The target was phosphopantetheine adenylyltransferase: MSKTSVIYPGTFDPITNGHVDLVTRASRMFDEVVVAIAIGHHKNPLFSLEERVALAQSSLGHLSNVEFVGFDGLLVNFFKEQKATAVLRGLRAVSDFEYEFQLANMNRQLDPHFEAVFLTPSEQYSFISSTLIREIARLKGDVTKFVPQAVVEAFERKHQQGW

The starting design was a 93-residue minibinder: MRKEISKEKEENLKKFTRELISKYDIEVLGILIPPPDDDGAGYGADPEFEIVIWVRLPDGKVYQIDVDFNADDSDETVEEKIKKAVEEFLKKH

Co-folded model of the target and the binder:
Amino acid sequence: MSKTSVIYPGTFDPITNGHVDLVTRASRMFDEVVVAIAIGHHKNPLFSLEERVALAQSSLGHLSNVEFVGFDGLLVNFFKEQKATAVLRGLRAVSDFEYEFQLANMNRQLDPHFEAVFLTPSEQYSFISSTLIREIARLKGDVTKFVPQAVVEAFERKHQQGW
Amino acid sequence: MRKEISKEKEENLKKFTRELISKYDIEVLGILIPPPDDDGAGYGADPEFEIVIWVRLPDGKVYQIDVDFNADDSDETVEEKIKKAVEEFLKKH
Repeated sequence: MSKTSVIYPGTFDPITNGHVDLVTRASRMFDEVVVAIAIGHHKNPLFSLEERVALAQSSLGHLSNVEFVGFDGLLVNFFKEQKATAVLRGLRAVSDFEYEFQLANMNRQLDPHFEAVFLTPSEQYSFISSTLIREIARLKGDVTKFVPQAVVEAFERKHQQGW
Repeated sequence: MRKEISKEKEENLKKFTRELISKYDIEVLGILIPPPDDDGAGYGADPEFEIVIWVRLPDGKVYQIDVDFNADDSDETVEEKIKKAVEEFLKKH
């Protein structure tokens, strides 16, 4: 039987409990999950690539079938290189599906083997986003309920560094 | 959900982008504007908005150009950000 693998791409700046939930659930559905962390040259992320990879490893490294990889460039090229079965996206609302449908179609035009699969969020994590979390943390708000402990500590270090 | 741009603004930004790029010897394969970043669940957390442009250069290679903008940016501000991103892309290629 062929092993299935799924790529879960994102910036993860930082990884949140929503991401952890989705990856944990995907790890039970696919033989391998690749958490693909985009370098994000244009985004000026709060955490460096190395920090984002380390936070993801700290948060999900207990899952034996989950890998963490930085990538640059087109997602579809990374998909080919990994010889993945599909790309995993989270899907919150019907309005987001129009975009995801068009994105999947564009990628399939570039590689006819490209497939997208979707998971919906668990109810308790439906409101969490890294952007919201960064804003709360920048204002020294308490994010402990929304992110792994390693991420809480990482925000504390950013504040100690003059953030 | 609450942070949206109108379909008219979306169409106008795509039209501006195509007209801007038409001045160069590159092909636009597609332009998408992802939904606003309350993607919830934090699945790939993103800027407030972005424009994603796929282009093919004369050598046949495909590239992605990403342009971030804020919901409250004026049309002129977004257009300037698009112009800057395309110009930077062309310097590298």

The site centred on a target helix carrying Y99, Q102, L103 and M106, against which the binder's strands laid L32, P34 and W54. Nearby, binder V62 and Q64 covered target L74. Around this largely hydrophobic patch, binder K7, D38 and E50 formed salt bridges with target E98, R92 and K43, respectively. Every structure and binding effect described here was computed, with nothing measured at the bench.

The first variant carried D37K and V62A: predicted to be a far worse binder than the start. Binder D37 had hydrogen-bonded to target T131, whereas lysine put a positive charge beside target K43. Alanine only grazed target L74 and L110, which valine had covered. Repulsion and lost packing may both have contributed, and the start remained the working design.

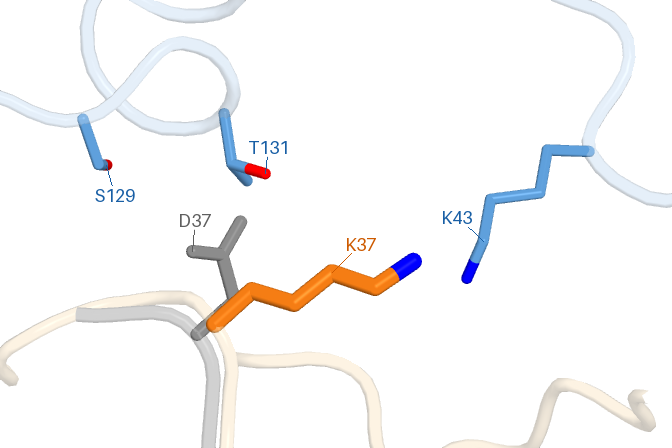
D37K is shown with target K43, S129 and T131, the old side chain in gray, the new in orange and target residues in blue. In every panel, a dashed line is a polar contact in that particular model; the text follows the consensus of the predictions, so the two can differ.

When D38F and D66F went into the binder, predicted affinity rose. As the pose shifted, binder position 38 traded its salt bridge with target R92 for packing against D96, Y99 and E100. Binder F66 settled on target H42, which aspartate had hardly reached. The rings plausibly buried more surface, though neither could be credited alone. Both swaps entered the working design.

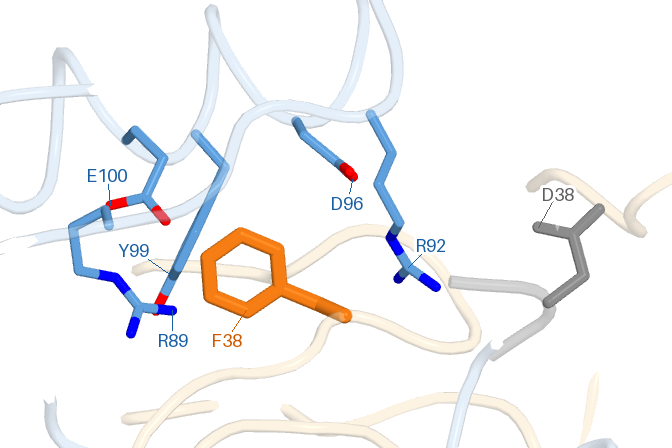
D38F is shown with target R89, R92, D96, Y99 and E100, the old binder overlaid on the new pose.

The binder with R2W and R56F was expected to bind less avidly than the working design. Binder R2 had made a hydrogen bond to target S95 and a salt bridge to D96, while binder R56 had brushed target L110. Neither aromatic replacement found a lasting partner, so the added hydrophobic surface apparently bought nothing. The pair was dropped.

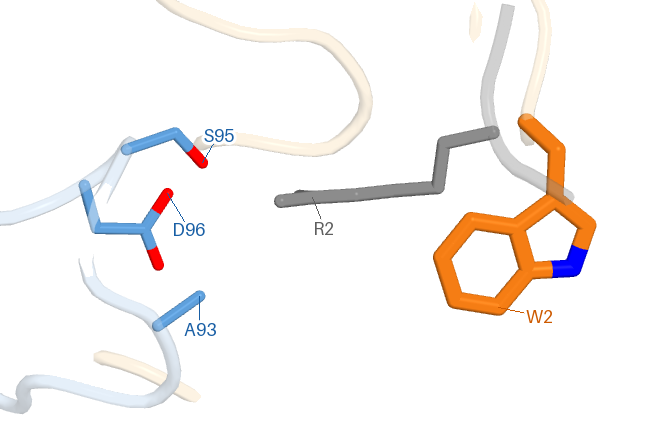
R2W is shown beside target A93, S95 and D96.

Next came A41M and D46M: a neutral change by prediction, and not kept. Binder position 41 lost its packing on target P9, and position 46 exchanged a salt bridge with target R134 for a light touch on T131. A new salt bridge between binder D37 and target R92 may have offset these losses.

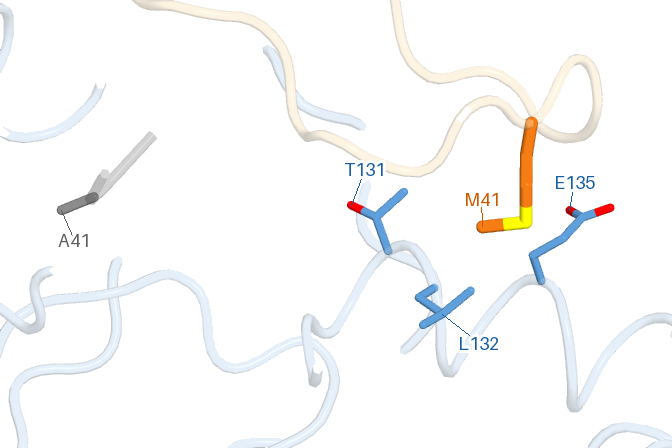
A41M appears with target T131, L132 and E135, the old binder overlaid on the new pose.

With P34I and F49Y in the binder, modelled affinity held. Isoleucine lost proline's contact with target Y99, and neither ring at binder position 49 engaged the target steadily. Other contacts slipped too, but binder D39 gained some with target G10 and T11, perhaps evening the balance. The working design stayed as it was.

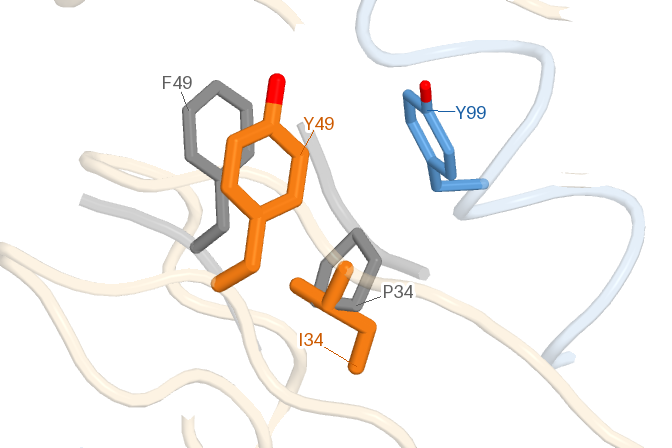
P34I and F49Y are drawn with target Y99.

The variant with L29I and V62I was predicted to bind less tightly than the working design and was set aside. Binder position 29 moved from target M106 to L110, while position 62 kept its partners. The pose shifted, separating binder W54 from target L110 and breaking the backbone hydrogen bond from binder G44 to target K43. Even conservative swaps alter shape, which may have disturbed the fit.

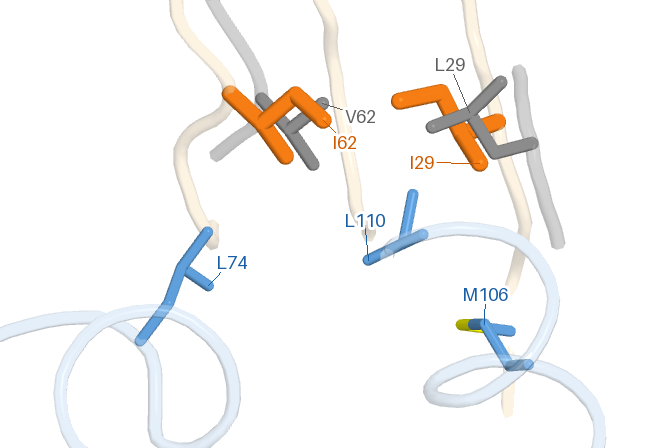
V62I and L29I are shown against target L74, M106 and L110.

G42A came with E50R: computed to be a far worse binder, and discarded. Binder E50 had hydrogen-bonded to target H42 and paired with K43; arginine bonded to the H42 backbone but lost the salt bridge. Binder A42 made only glancing contacts in a shifted pose. Either the charge reversal or the loop's reduced freedom without glycine could have been responsible.

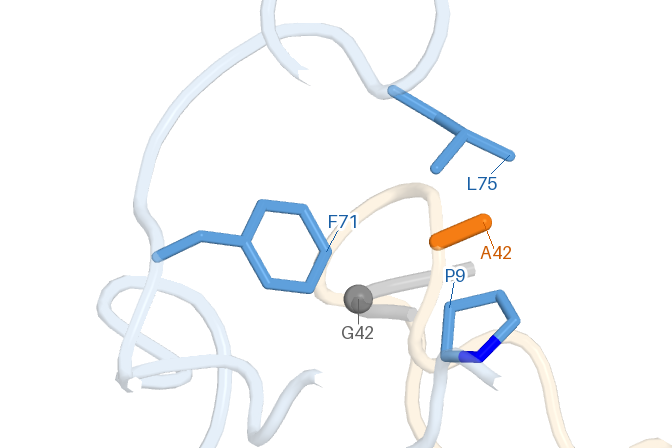
G42A appears with target P9, F71 and L75, the old binder overlaid on the new pose.

When Y43Q and E50W were introduced, predicted affinity stayed level. Binder position 43 touched the target only lightly before and after. Tryptophan gave up glutamate's bonds to target H42 and K43, while binder D37 picked up target R92 and T131. The E50 salt bridge therefore looked replaceable, although neither swap was kept.

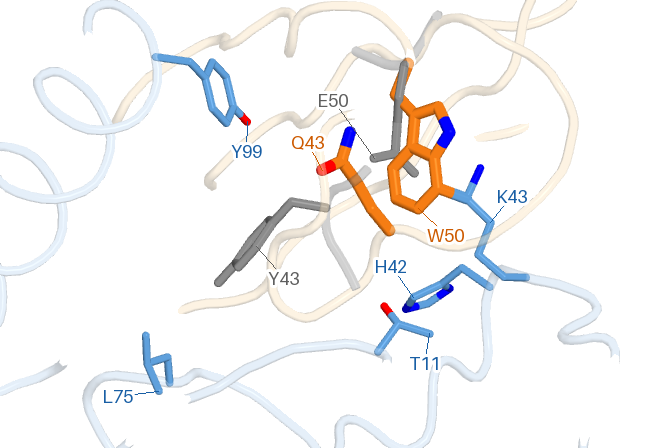
Y43Q and E50W are drawn with target T11, H42, K43, L75 and Y99.

The binder with D39Y and W54F was expected to hold the target more weakly than the working design. Tyrosine lost aspartate's hydrogen bonds to target H19 and R89. Binder F54 still found hydrophobic partners in target L74, L103 and M106, but the pose shifted and binder F38 came away from target D96, Y99 and E100. Disruption of the binder's loop was one plausible cause, and both swaps were left behind.

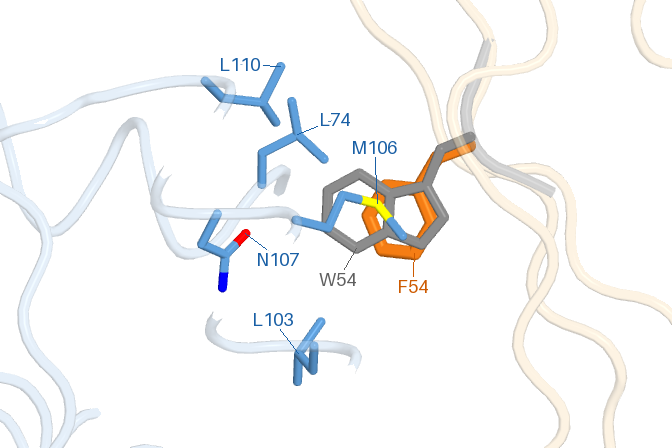
W54F is shown among target L74, L103, M106, N107 and L110.

P34I was then paired with the reversal F38D: predicted to be neutral, and not adopted. Binder I34 packed against target Y99 and L103, while the restored aspartate hydrogen-bonded to target T131. Binder F38 was thus dispensable in this setting, possibly because isoleucine covered some of the surface it had left.

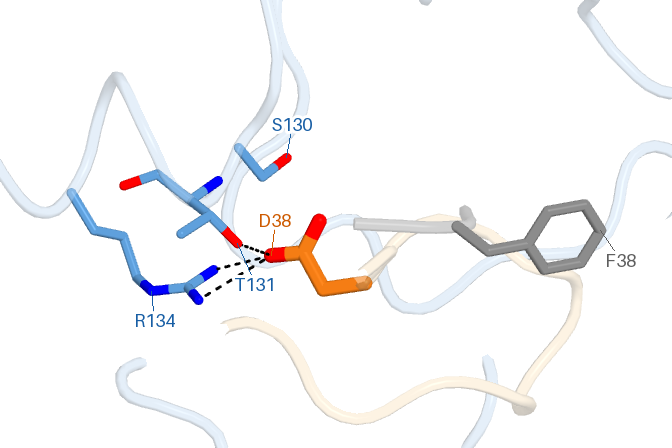
F38D appears with target S130, T131 and R134, the old binder overlaid on the new pose.

When F38D went in with P34M instead, computed affinity again held. Methionine kept the contact with target Y99. In a shifted pose, binder D38 met target H19 and S129, and binder D37 paired with target R89. The loop seemed able to find alternative partners of similar worth. The working design was unchanged.

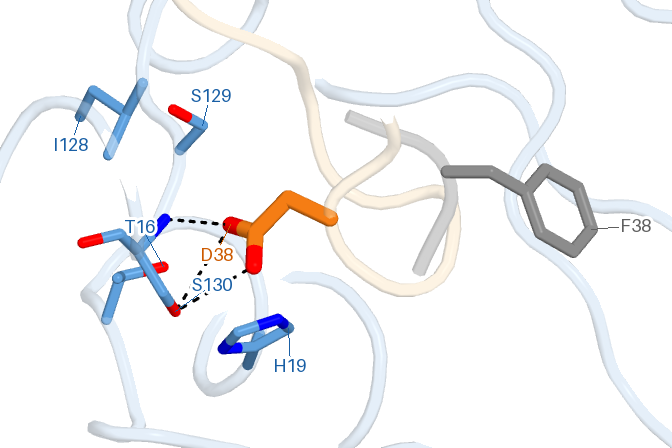
F38D appears with target T16, H19, I128, S129 and S130, the old binder overlaid on the new pose.

The variant with F38W and Y43V was expected to bind about as avidly as the working design. Tryptophan lay against target R89, Y99, E100 and L103 and hydrogen-bonded to E100, while valine packed on target K43, P45 and R134. Binder G44 lost its bond to target K43, but the contacts did not readily explain why the extra packing brought no gain. Neither swap was retained.

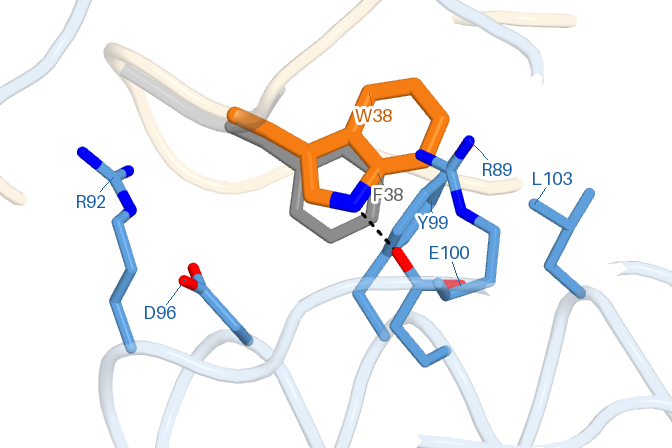
F38W is shown among target R89, R92, D96, Y99, E100 and L103.

D37N came with G40S: modelled as a neutral change, and passed over. Binder N37 kept a backbone hydrogen bond to target R92 but lost the bond to S129, while binder S40 gained a backbone bond to target R89. The pose moved, yet the exchange of polar contacts appeared roughly even.

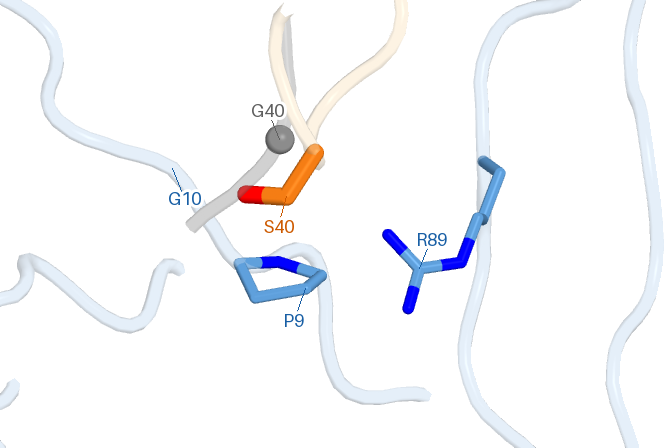
G40S is drawn beside target P9, G10 and R89.

With R2M and E50R in the binder, predicted affinity was about the same, and the working design stood. Methionine lost the bonds to target S95 and D96. Binder R50 gave up target H42 and K43 for the backbone of H41. The contacts did not explain this tolerance, but it suggested that the earlier setbacks involving these positions owed something to the accompanying swaps, R56F and G42A.

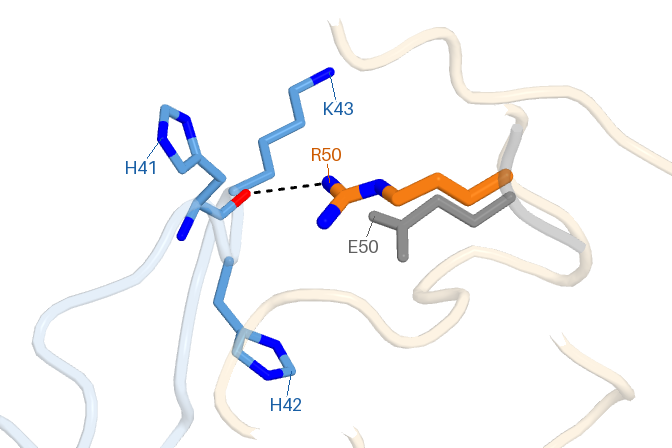
E50R is shown with target H41, H42 and K43.

The binder with P34V and G42E was predicted to bind more avidly than the working design. Valine barely reached target Y99, but binder E42 made a backbone hydrogen bond to target H42 and both packed on target L75 and bonded to its backbone. Binder D39 also engaged target G10 and T11. These loop contacts may have outweighed the packing lost by binder L32 and W54. Both swaps were carried forward.

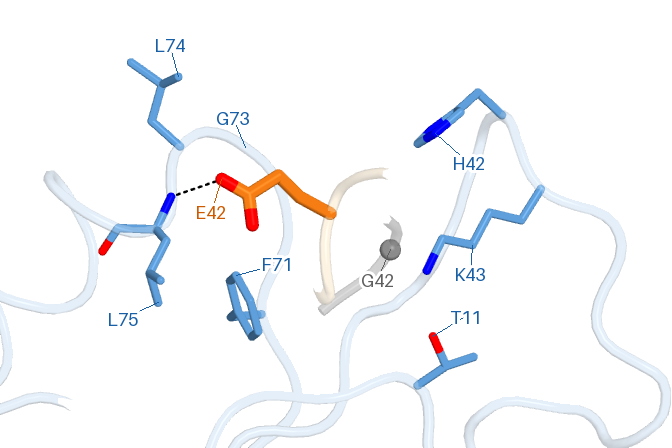
G42E is shown among target T11, H42, K43, F71, G73, L74 and L75.

E42G followed, together with F49W: predicted to be a better binder still. Returning to glycine gave up the bonds to target H42 and L75, while tryptophan packed on target Y99, where phenylalanine had found no steady partner. The pose shifted, and binder E10 also hydrogen-bonded to target Y99. The larger ring's reach and a freer loop could each have helped. This variant became the working design.

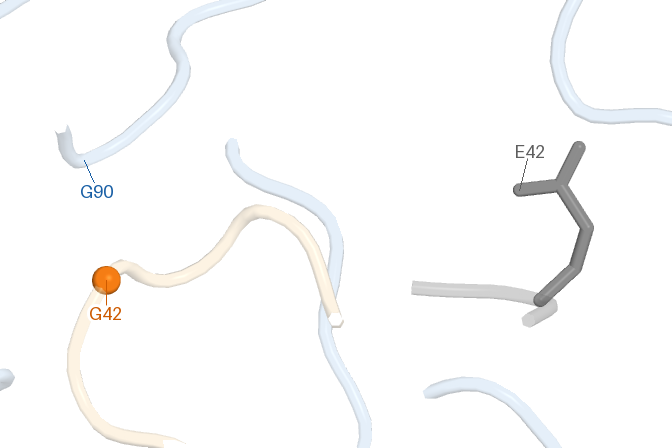
E42G appears with target G90, the old binder overlaid on the new pose.

When F38K and D46N were put in, modelled affinity fell. Lysine formed a salt bridge with target D96 but abandoned the ring's packing on Y99, E100 and L103. Binder position 46 lost its backbone bond to target T131, and in the shifted pose binder R2 lost its own bridge to target D96. The new charge pair seemed merely to replace an old one, and the swaps were rejected.

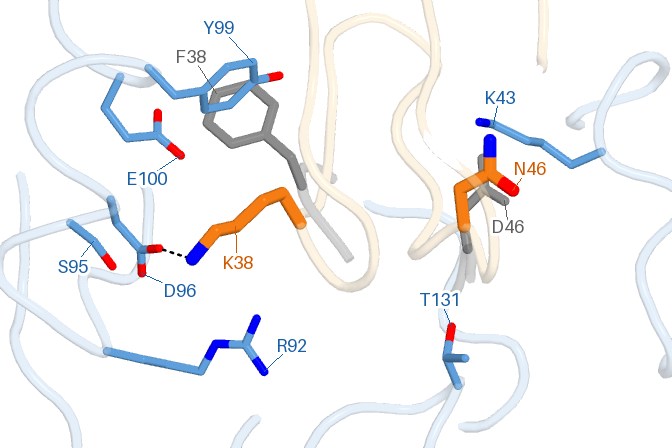
F38K and D46N are drawn with target K43, R92, S95, D96, Y99, E100 and T131.

The best design overall carried P34V, D38F, F49W and D66F, and was predicted to bind far better than the start: MRKEISKEKEENLKKFTRELISKYDIEVLGILIVPPDFDGAGYGADPEWEIVIWVRLPDGKVYQIFVDFNADDSDETVEEKIKKAVEEFLKKH

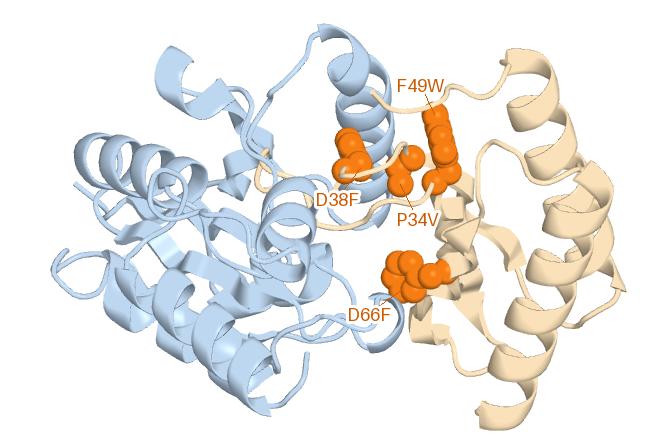
The whole final complex is shown with the target in pale blue, the binder in pale orange and side chains that differ from the start as orange spheres.

Taken together, the predictions favored hydrophobic and aromatic cover for the target helix around Y99, L103 and M106, supplied by binder L32, P35, F38, W49 and W54. Beside it, binder V62 and Q64 rested on target L74, and binder F66 on target H42. Swaps always came in pairs, so no ring earned sole credit, and binder position 38 also tolerated tryptophan or aspartate alongside other changes.

The favored design also fitted the binder loop from D37 to D46 closely against the target, largely through backbone hydrogen bonds. Its aspartates bonded to target T11 and T131, its Y43 nestled among target H19, L22, P121 and Y125, and it kept glycines at 40, 42 and 44, although glutamate at 42 had also appeared in an improved variant. Binder R2, K7 and E50 added polar contacts that looked more negotiable.

The predictions disfavored variants that put lysine at binder position 37 or 38, alanine at 42, or aromatics at 2 and 56, as well as those that reshaped V62 or replaced D39 and W54 together. They leaned toward a binder that preserved its strand packing, kept its loop acidic and adaptable, and placed rings where they could reach the target.